The starting design is a nanobody set against a GntR family transcriptional regulator from Clostridium algidicarnis. Every structure and outcome here comes from prediction, and nothing has been measured at the bench.

Target: MLDLNSDKSIYIQISDTIENEILKGNLKEDDRSPSTNEFAKIYKINPATAGKGLNILVEEEILYKKRGIGMFVAKGARDKILKKRQEAFFKETIPELIREAKMLEVKDSEIIKVIENYNGGEG

Starting nanobody: QVQLQESGGGLVQPGGSLRLSCAASGLTSTNNLMSWYRQAPGKERELVATTDYDESYTQYADSVKGRFTISRDNAKNTVSLQMNSLKPEDTAVYYCNLDVVEGGDFYHYWGQGTQVTVSS

The two are predicted to dock like this:
């Protein structure tokens, strides 16, 4: 979900979209990920920005480098992404939702009802 | 949704040639890389060649430089791999791969693979 008009930094969006392919199972352990220059080319963005997004994943050991060959999906990458995303969900996403709900005077029961009735059809 | 279909594999003598082809049905974005990978029994999958939409960026594995040529026919959304001077070491399943950005989202697709066997 790269959105150049978003408040979210482009390099974080690049990191997130790669993580999504890993979560979906489309990019598997030891698969080659496109390089910094290759991502920059297909996203039509500055190589420094693409590199920043990929380096986040390397520092988090979601990707690893083989010198002269490229970047690859690390062992256990999917589990690390899930853990990180779950922590961010409860530490950031849920509090932000609660703050907005309070500002709008939305009752907790209304939120719970929407959650219970949602079947996730739009993913 | 994009689907990749490889063809052109087979049995060939050392020193011979084969041409692999991969058709990408459903591909509409020009912001893509098409690649060939290969996996020999008991070995990790390795990049063989990659190229972008207009072939301004092309990369080859050192082991195939000068023998293999990647090319595209964008009217048919097809990537081809011309393999010359084949060696027994080139025996592997060859996979087509597509990395594409569409609507700001990144997608990663694999074909089912085609067997190349170079008899020693």
């Amino acid at each position: 979900m790269l959105d150049l008009n978003s408040d979210k930094s482009i390099y974080i969006q690049i990191s997130d979209t790669i993580e999504n392919e890993i979560l979906k199972g489309n990019l598997k352990e030891d698969d080659r990920s496109p390089s910094t220059n290759e991502f920059a080319k297909i996203y039509k963005i500055n190589p420094a920005t693409a590199g920043k997004g990929l380096n986040i994943l390397v520092e988090e050991e979601i990707l690893y480098k083989k010198r002269g060959i490229g970047m690859f999906v690390a062992k256990g990458a999917r589990d690390k992404i899930l853990k990180k995303r779950q922590e961010a969900f409860f530490k950031e996403t849920i509090p932000e939702l609660i703050r907005e709900a309070k500002m709008l005077e939305v009752k907790d029961s209304e939120i719970i009802k929407v959650i219970e009735n949602y079947n996730g059809g739009e993913g | 949704q994009v689907q990749l279909q490889e063809s052109g594999g087979g049995l060939v003598q050392p020193g011979g040639s084969l041409r692999l082809s991969c058709a990408a049905s459903g591909l509409t974005s020009t912001n893509n890389l098409m690649s060939w990978y290969r996996q020999a029994p008991g070995k990790e999958r390795e990049l063989v060649a990659t190229t972008d939409y207009d072939e301004s960026y092309t990369q080859y594995a050192d082991s195939v430089k000068g023998r293999f040529t990647i090319s595209r026919d964008n009217a048919k959304n097809t990537v081809s791999l011309q393999m010359n001077s084949l060696k027994p070491e080139d025996t592997a399943v060859y996979y087509c791969n597509l990395d594409v950005v569409e609507g700001g989202d990144f997608y990663h697709y694999w074909g089912q693979g085609t067997q190349v066997t170079v008899s020693s």

Numbering runs sequentially along each chain and follows no antibody scheme. The binder's CDR3 lies across target Glu21, Pro34, Phe39, Ile42 and Tyr43 and reaches the target's N-terminus. CDR1 and CDR2 meet the helix carrying target Glu38, Lys41 and Ile42, while the framework leans on the loop around target Asp31 and Arg32.

## Candidate 1: Asn32→Tyr

Binder Asn32, in CDR1, only grazes target Ile42. With tyrosine here, the nanobody is expected to be a weaker binder. No reliable pose emerges, so the cause is uncertain, though the ring may be too bulky for this spot.

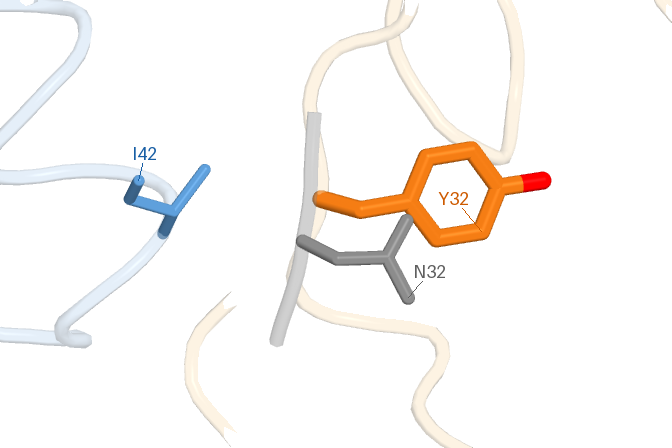
Asn32→Tyr beside target Ile42, with the old side chain gray, the new one orange and target residues blue. The close-ups each come from a single predicted structure, whose polar contacts are dashed; the text follows the consensus of the predictions, so the two can differ.

## Candidate 2: Phe106→Arg

In CDR3, binder Phe106 rests against target Glu21, Pro34, Phe39, Ile42 and Tyr43. The calculation strongly disfavors arginine. The complex has no dependable arrangement, plausibly because a charge is costly to bury in this largely hydrophobic pocket.

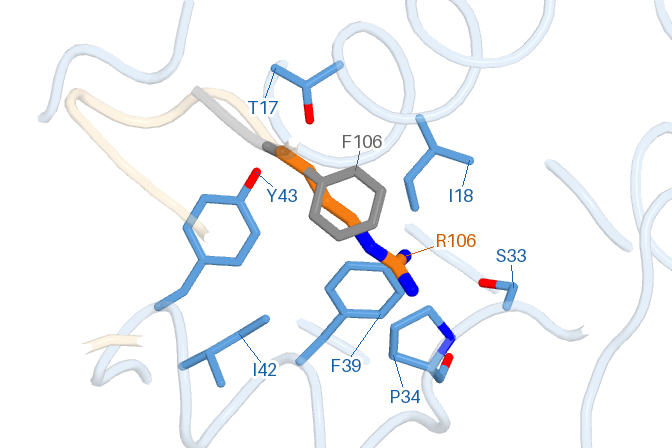
Phe106→Arg, overlaid on the earlier pose, among target Pro34, Phe39, Ile42 and Tyr43.

## Candidate 3: Gly103→Phe

Binder Gly103, also in CDR3, brushes target Leu2. Phenylalanine is computed to be unfavorable. Its placement is uncertain, and the loop may need glycine's flexibility more than added hydrophobic surface.

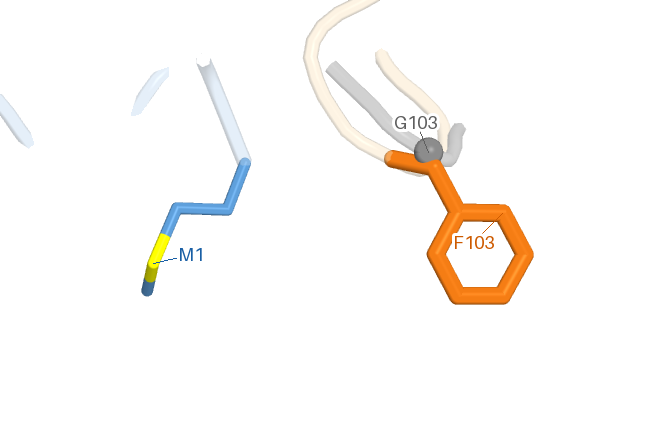
Gly103→Phe near target Met1.

## Candidate 4: Tyr57→His

Binder Tyr57, in CDR2, hydrogen-bonds to target Glu38 and lies against both Glu38 and Lys41. The histidine variant is expected to be a much weaker binder. It cannot be placed with confidence; perhaps a short, polar ring covers these long side chains poorly.

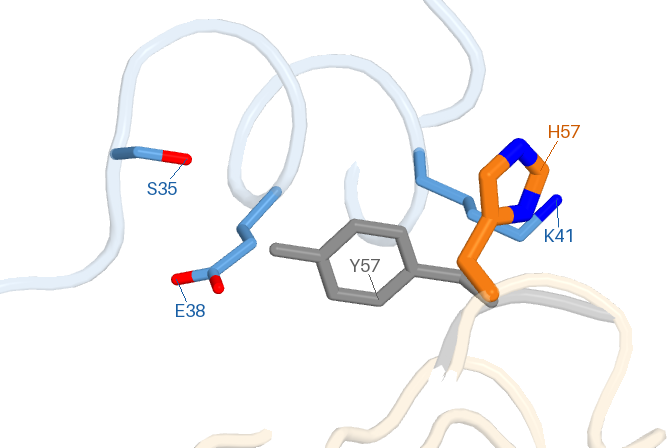
Tyr57→His, overlaid on the earlier pose, with target Ser35, Glu38 and Lys41.

## Candidate 5: Gly104→Ala

The backbone of binder Gly104 hydrogen-bonds to that of target Leu2. Adding just a methyl group is computed to be highly unfavorable. There is no trustworthy pose, but CDR3 may turn here in a way that only glycine readily allows.

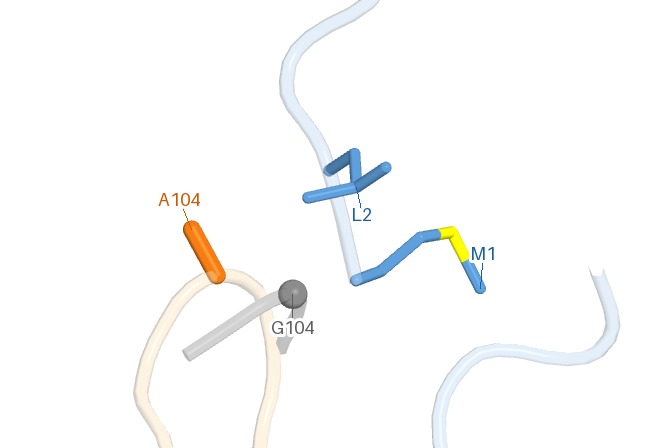
Gly104→Ala beside target Met1 and Leu2.

## Candidate 6: Phe106→Asn

This mutation replaces the binder ring nestled among target Pro34, Phe39, Ile42 and Tyr43. Asparagine is heavily disfavored by the calculation. Like arginine, it leaves the binding mode unresolved, suggesting that the pocket needs a large hydrophobic surface to fill it.

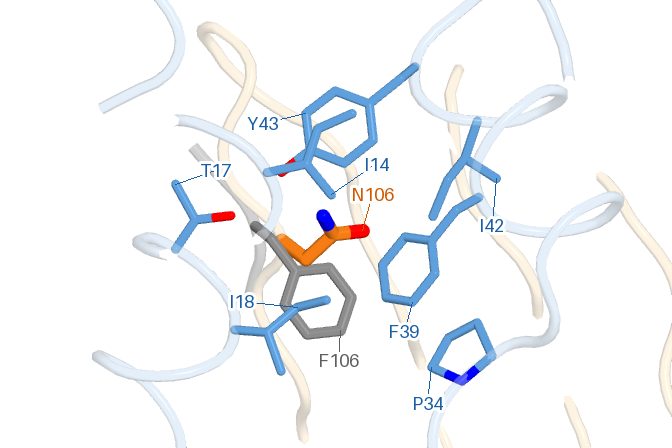
Phe106→Asn, overlaid on the earlier pose, among target Ile18, Pro34, Phe39, Ile42 and Tyr43.

## Candidate 7: His108→Ser

Binder His108, late in CDR3, contacts target Leu27 and makes a backbone hydrogen bond to Glu21. A much weaker binder is expected with serine. No convincing pose results. Serine keeps the same backbone, so lost side-chain reach is the likelier explanation.

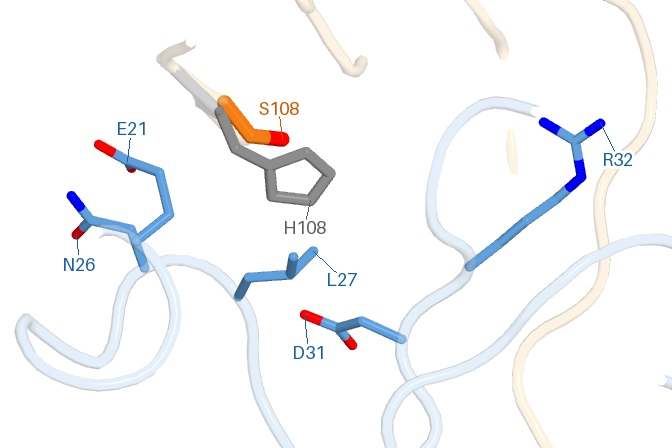
His108→Ser, overlaid on the earlier pose, near target Glu21, Leu27 and Arg32.

## Candidate 8: Asp99→Gln

Early in CDR3, binder Asp99 sits against target Pro34. Glutamine is computed to be very unfavorable. The prediction settles on no firm pose, and either the extra length or the lost charge could be responsible.

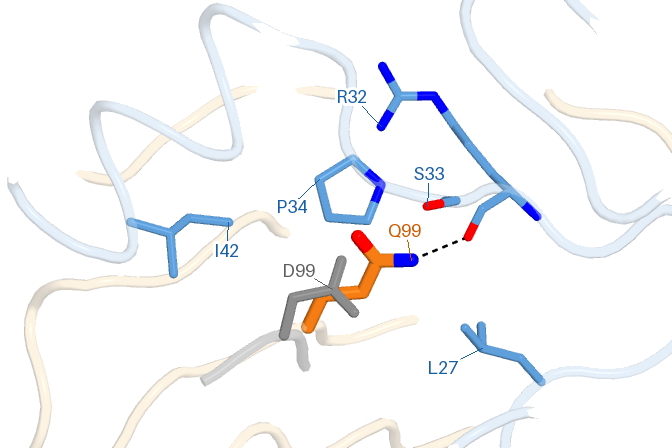
Asp99→Gln near target Arg32, Pro34 and Ile42.

## Candidate 9: Asp99→Phe

Here an aromatic ring replaces the binder aspartate next to target Pro34. The calculation disfavors it by a wide margin. Rings often stack well on proline, but this variant has no credible pose, perhaps for lack of room.

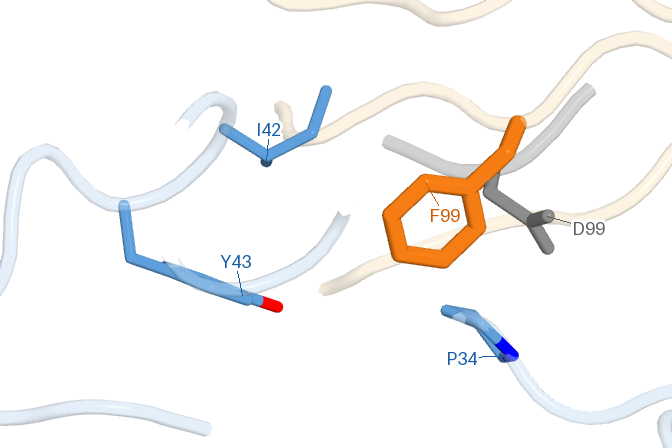
Asp99→Phe with target Pro34, Ile42 and Tyr43.

## Candidate 10: Asp99→Ile

Binder Asp99, the neighbor of target Pro34, now becomes a branched hydrophobe. This is expected to give a far weaker binder. Again the pose is uncertain. All three replacements add bulk and remove charge, so either property may matter, possibly by shaping CDR3.

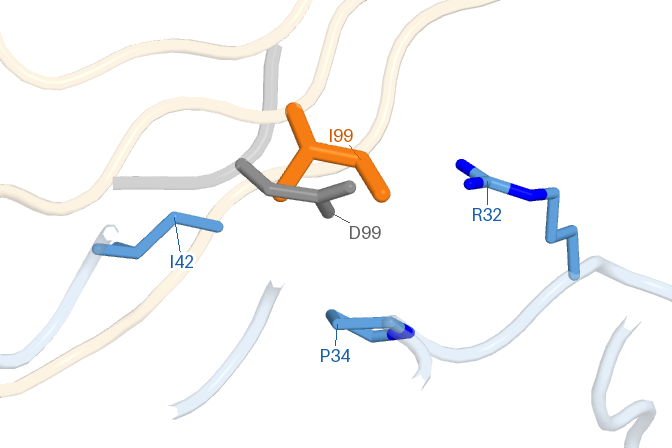
Asp99→Ile with target Arg32, Pro34 and Ile42.

## Candidate 11: Ser56→Tyr

Binder Ser56, in CDR2, has only glancing contact with target Lys41. Tyrosine is computed to be strongly unfavorable. No reliable complex is predicted, and so slight an original contact does not explain the size of the loss.

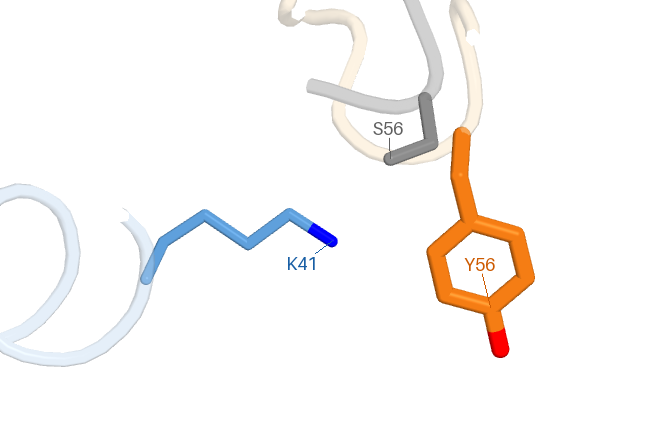
Ser56→Tyr beside target Lys41.

## Candidate 12: Tyr57→Met

Methionine replaces the binder tyrosine that covers target Glu38 and Lys41 and hydrogen-bonds to the former. The calculation favors it, and it is carried forward as the best design so far.

Met57 gives up the hydrogen bond but lies along target Asn37, Glu38 and Lys41. Elsewhere, binder Leu33 reaches target Pro34 and binder Asp54 gains a salt bridge to Lys41. Binder Gly104 loses its bond to target Leu2, and binder Glu44 approaches the like-charged target Asp30. Taken with the histidine result, this suggests that flexible, nonpolar coverage of the helix matters more than hydrogen bonding.

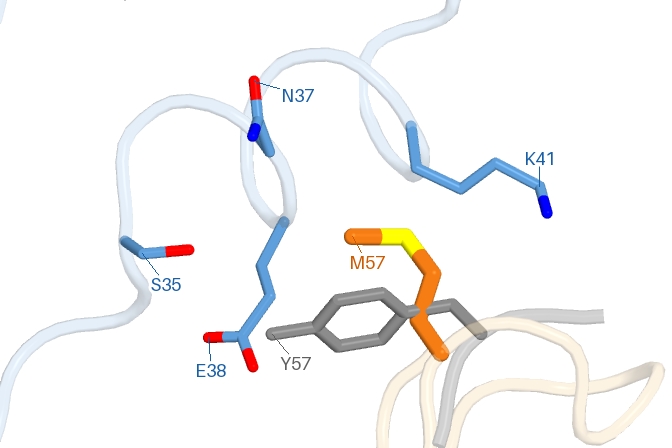
Tyr57→Met with target Asn37, Glu38 and Lys41.

## Candidate 13: Tyr107→Lys

Binder Tyr107, in CDR3, skims target Glu21 and Lys24. With lysine, the design is expected to be a stronger binder, and it becomes the best design so far. Lys107 settles against Glu21. Complementary charge probably helps, although no salt bridge is modelled.

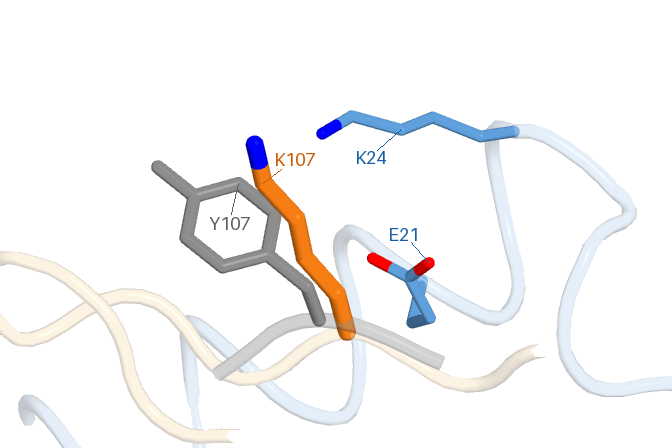
Tyr107→Lys near target Glu21 and Lys24.

## Candidate 14: His108→Arg

Binder His108 still touches target Leu27 and bonds to Glu21 through the backbone. Arginine is computed to be favorable and joins the two mutations already kept.

Arg108 preserves both contacts, adds packing on target Asn26 and hydrogen-bonds to the backbone of Arg32. The framework adjusts too: binder Tyr37 leaves target Arg32, binder Glu44 meets target Asp30, and binder Arg45 nears the like-charged target Lys28. Set beside serine, the result suggests that a long hydrogen-bond donor suits this target loop.

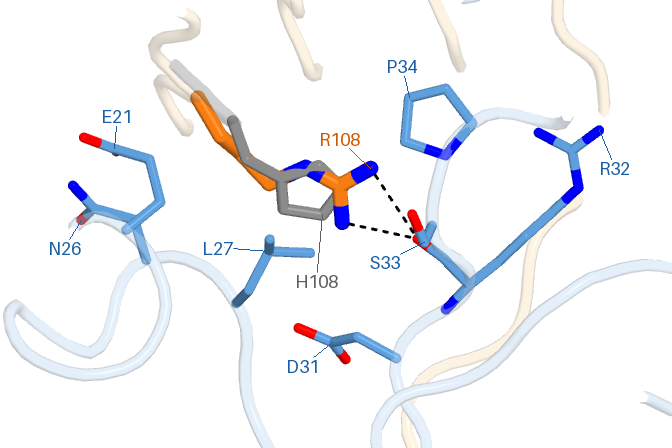
His108→Arg with target Glu21, Asn26, Leu27 and Arg32.

## Candidate 15: Asp99→Ile

Isoleucine is now tried in the triple mutant, where binder Asp99 still lies against target Pro34. It is sharply disfavored by the calculation. The pose is again unresolved, so whatever aspartate contributes, the retained mutations do not appear to replace it.

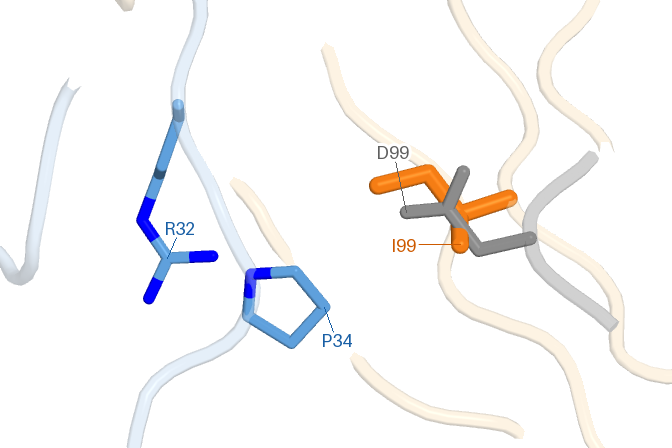
Asp99→Ile beside target Arg32 and Pro34.

## Candidate 16: Phe106→Tyr

In the best design so far, binder Phe106 contacts target Thr17, Ile18, Glu21, Pro34, Phe39, Ile42 and Tyr43, with backbone hydrogen bonds to Thr17 and Tyr43. Tyrosine is computed to be about neutral, so phenylalanine stays. Tyr106 keeps those bonds and most of the packing, trading target Ile42 for Leu27. The aromatic ring seems to be what counts.

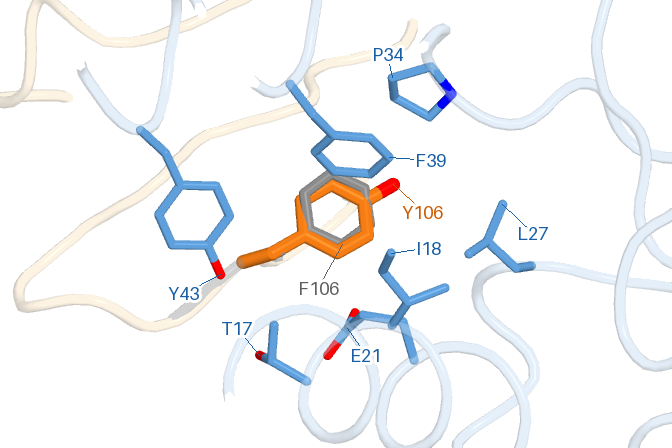
Phe106→Tyr among target Thr17, Ile18, Leu27, Pro34, Phe39 and Tyr43.

## Candidate 17: Asp105→Asn

Binder Asp105, in CDR3, rests on target Met1. Asparagine leaves predicted binding essentially unchanged and is not kept. Asn105 loses that packing and only brushes target Thr17 and Tyr43, so neither the charge nor the Met1 contact seems important.

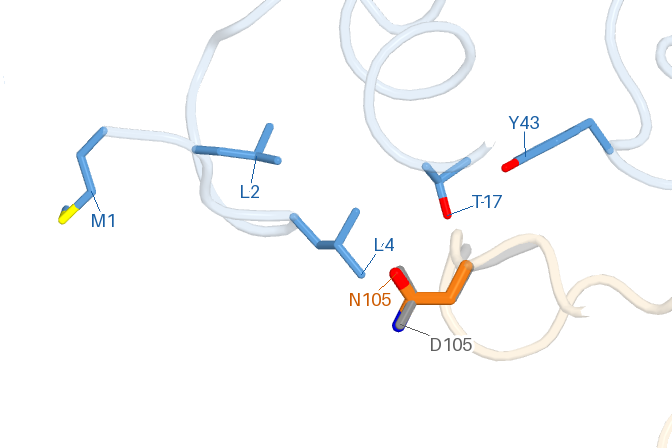
Asp105→Asn near target Met1, Thr17 and Tyr43.

## The resulting design

The best design overall is candidate 14, carrying Tyr57→Met/Tyr107→Lys/His108→Arg. It is expected to be a much stronger binder than the start, though its interface is predicted with only moderate confidence.

Final nanobody: QVQLQESGGGLVQPGGSLRLSCAASGLTSTNNLMSWYRQAPGKERELVATTDYDESMTQYADSVKGRFTISRDNAKNTVSLQMNSLKPEDTAVYYCNLDVVEGGDFKRYWGQGTQVTVSS

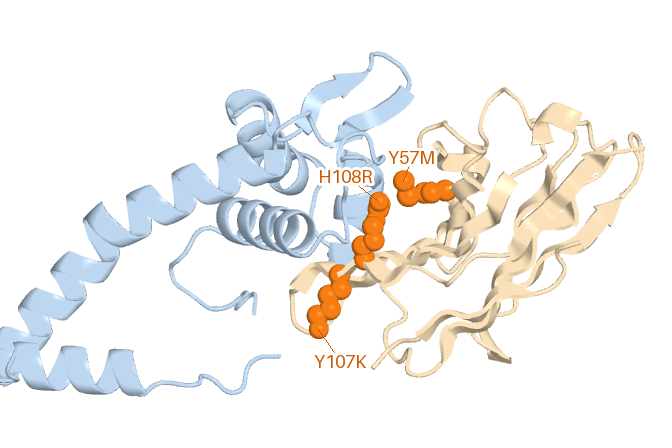
The final complex, with the target pale blue, the binder pale orange and the mutated side chains as orange spheres.

## What this target wants

The predictions favor an aromatic ring at binder position 106, filling the pocket around target Ile18, Pro34, Phe39 and Tyr43. Next to it, they favor long, basic side chains: Lys107 against target Glu21, and Arg108 reaching the loop from Asn26 to Arg32. On the other helix, they prefer flexible, nonpolar Met57 over target Asn37, Glu38 and Lys41. Binder Leu33 and Val101 cover target Ile42, and binder Asp52 and Asp54 pair with target Lys41, although these four were never varied.

The calculations argue for keeping binder Asp99, Gly103 and Gly104, while position 105 accepts aspartate or asparagine. They disfavor arginine or asparagine at 106, serine at 108 and histidine at 57. They also warn against large rings at the lightly touching positions 32, 56 and 103, where a slight contact need not mean there is room to fill.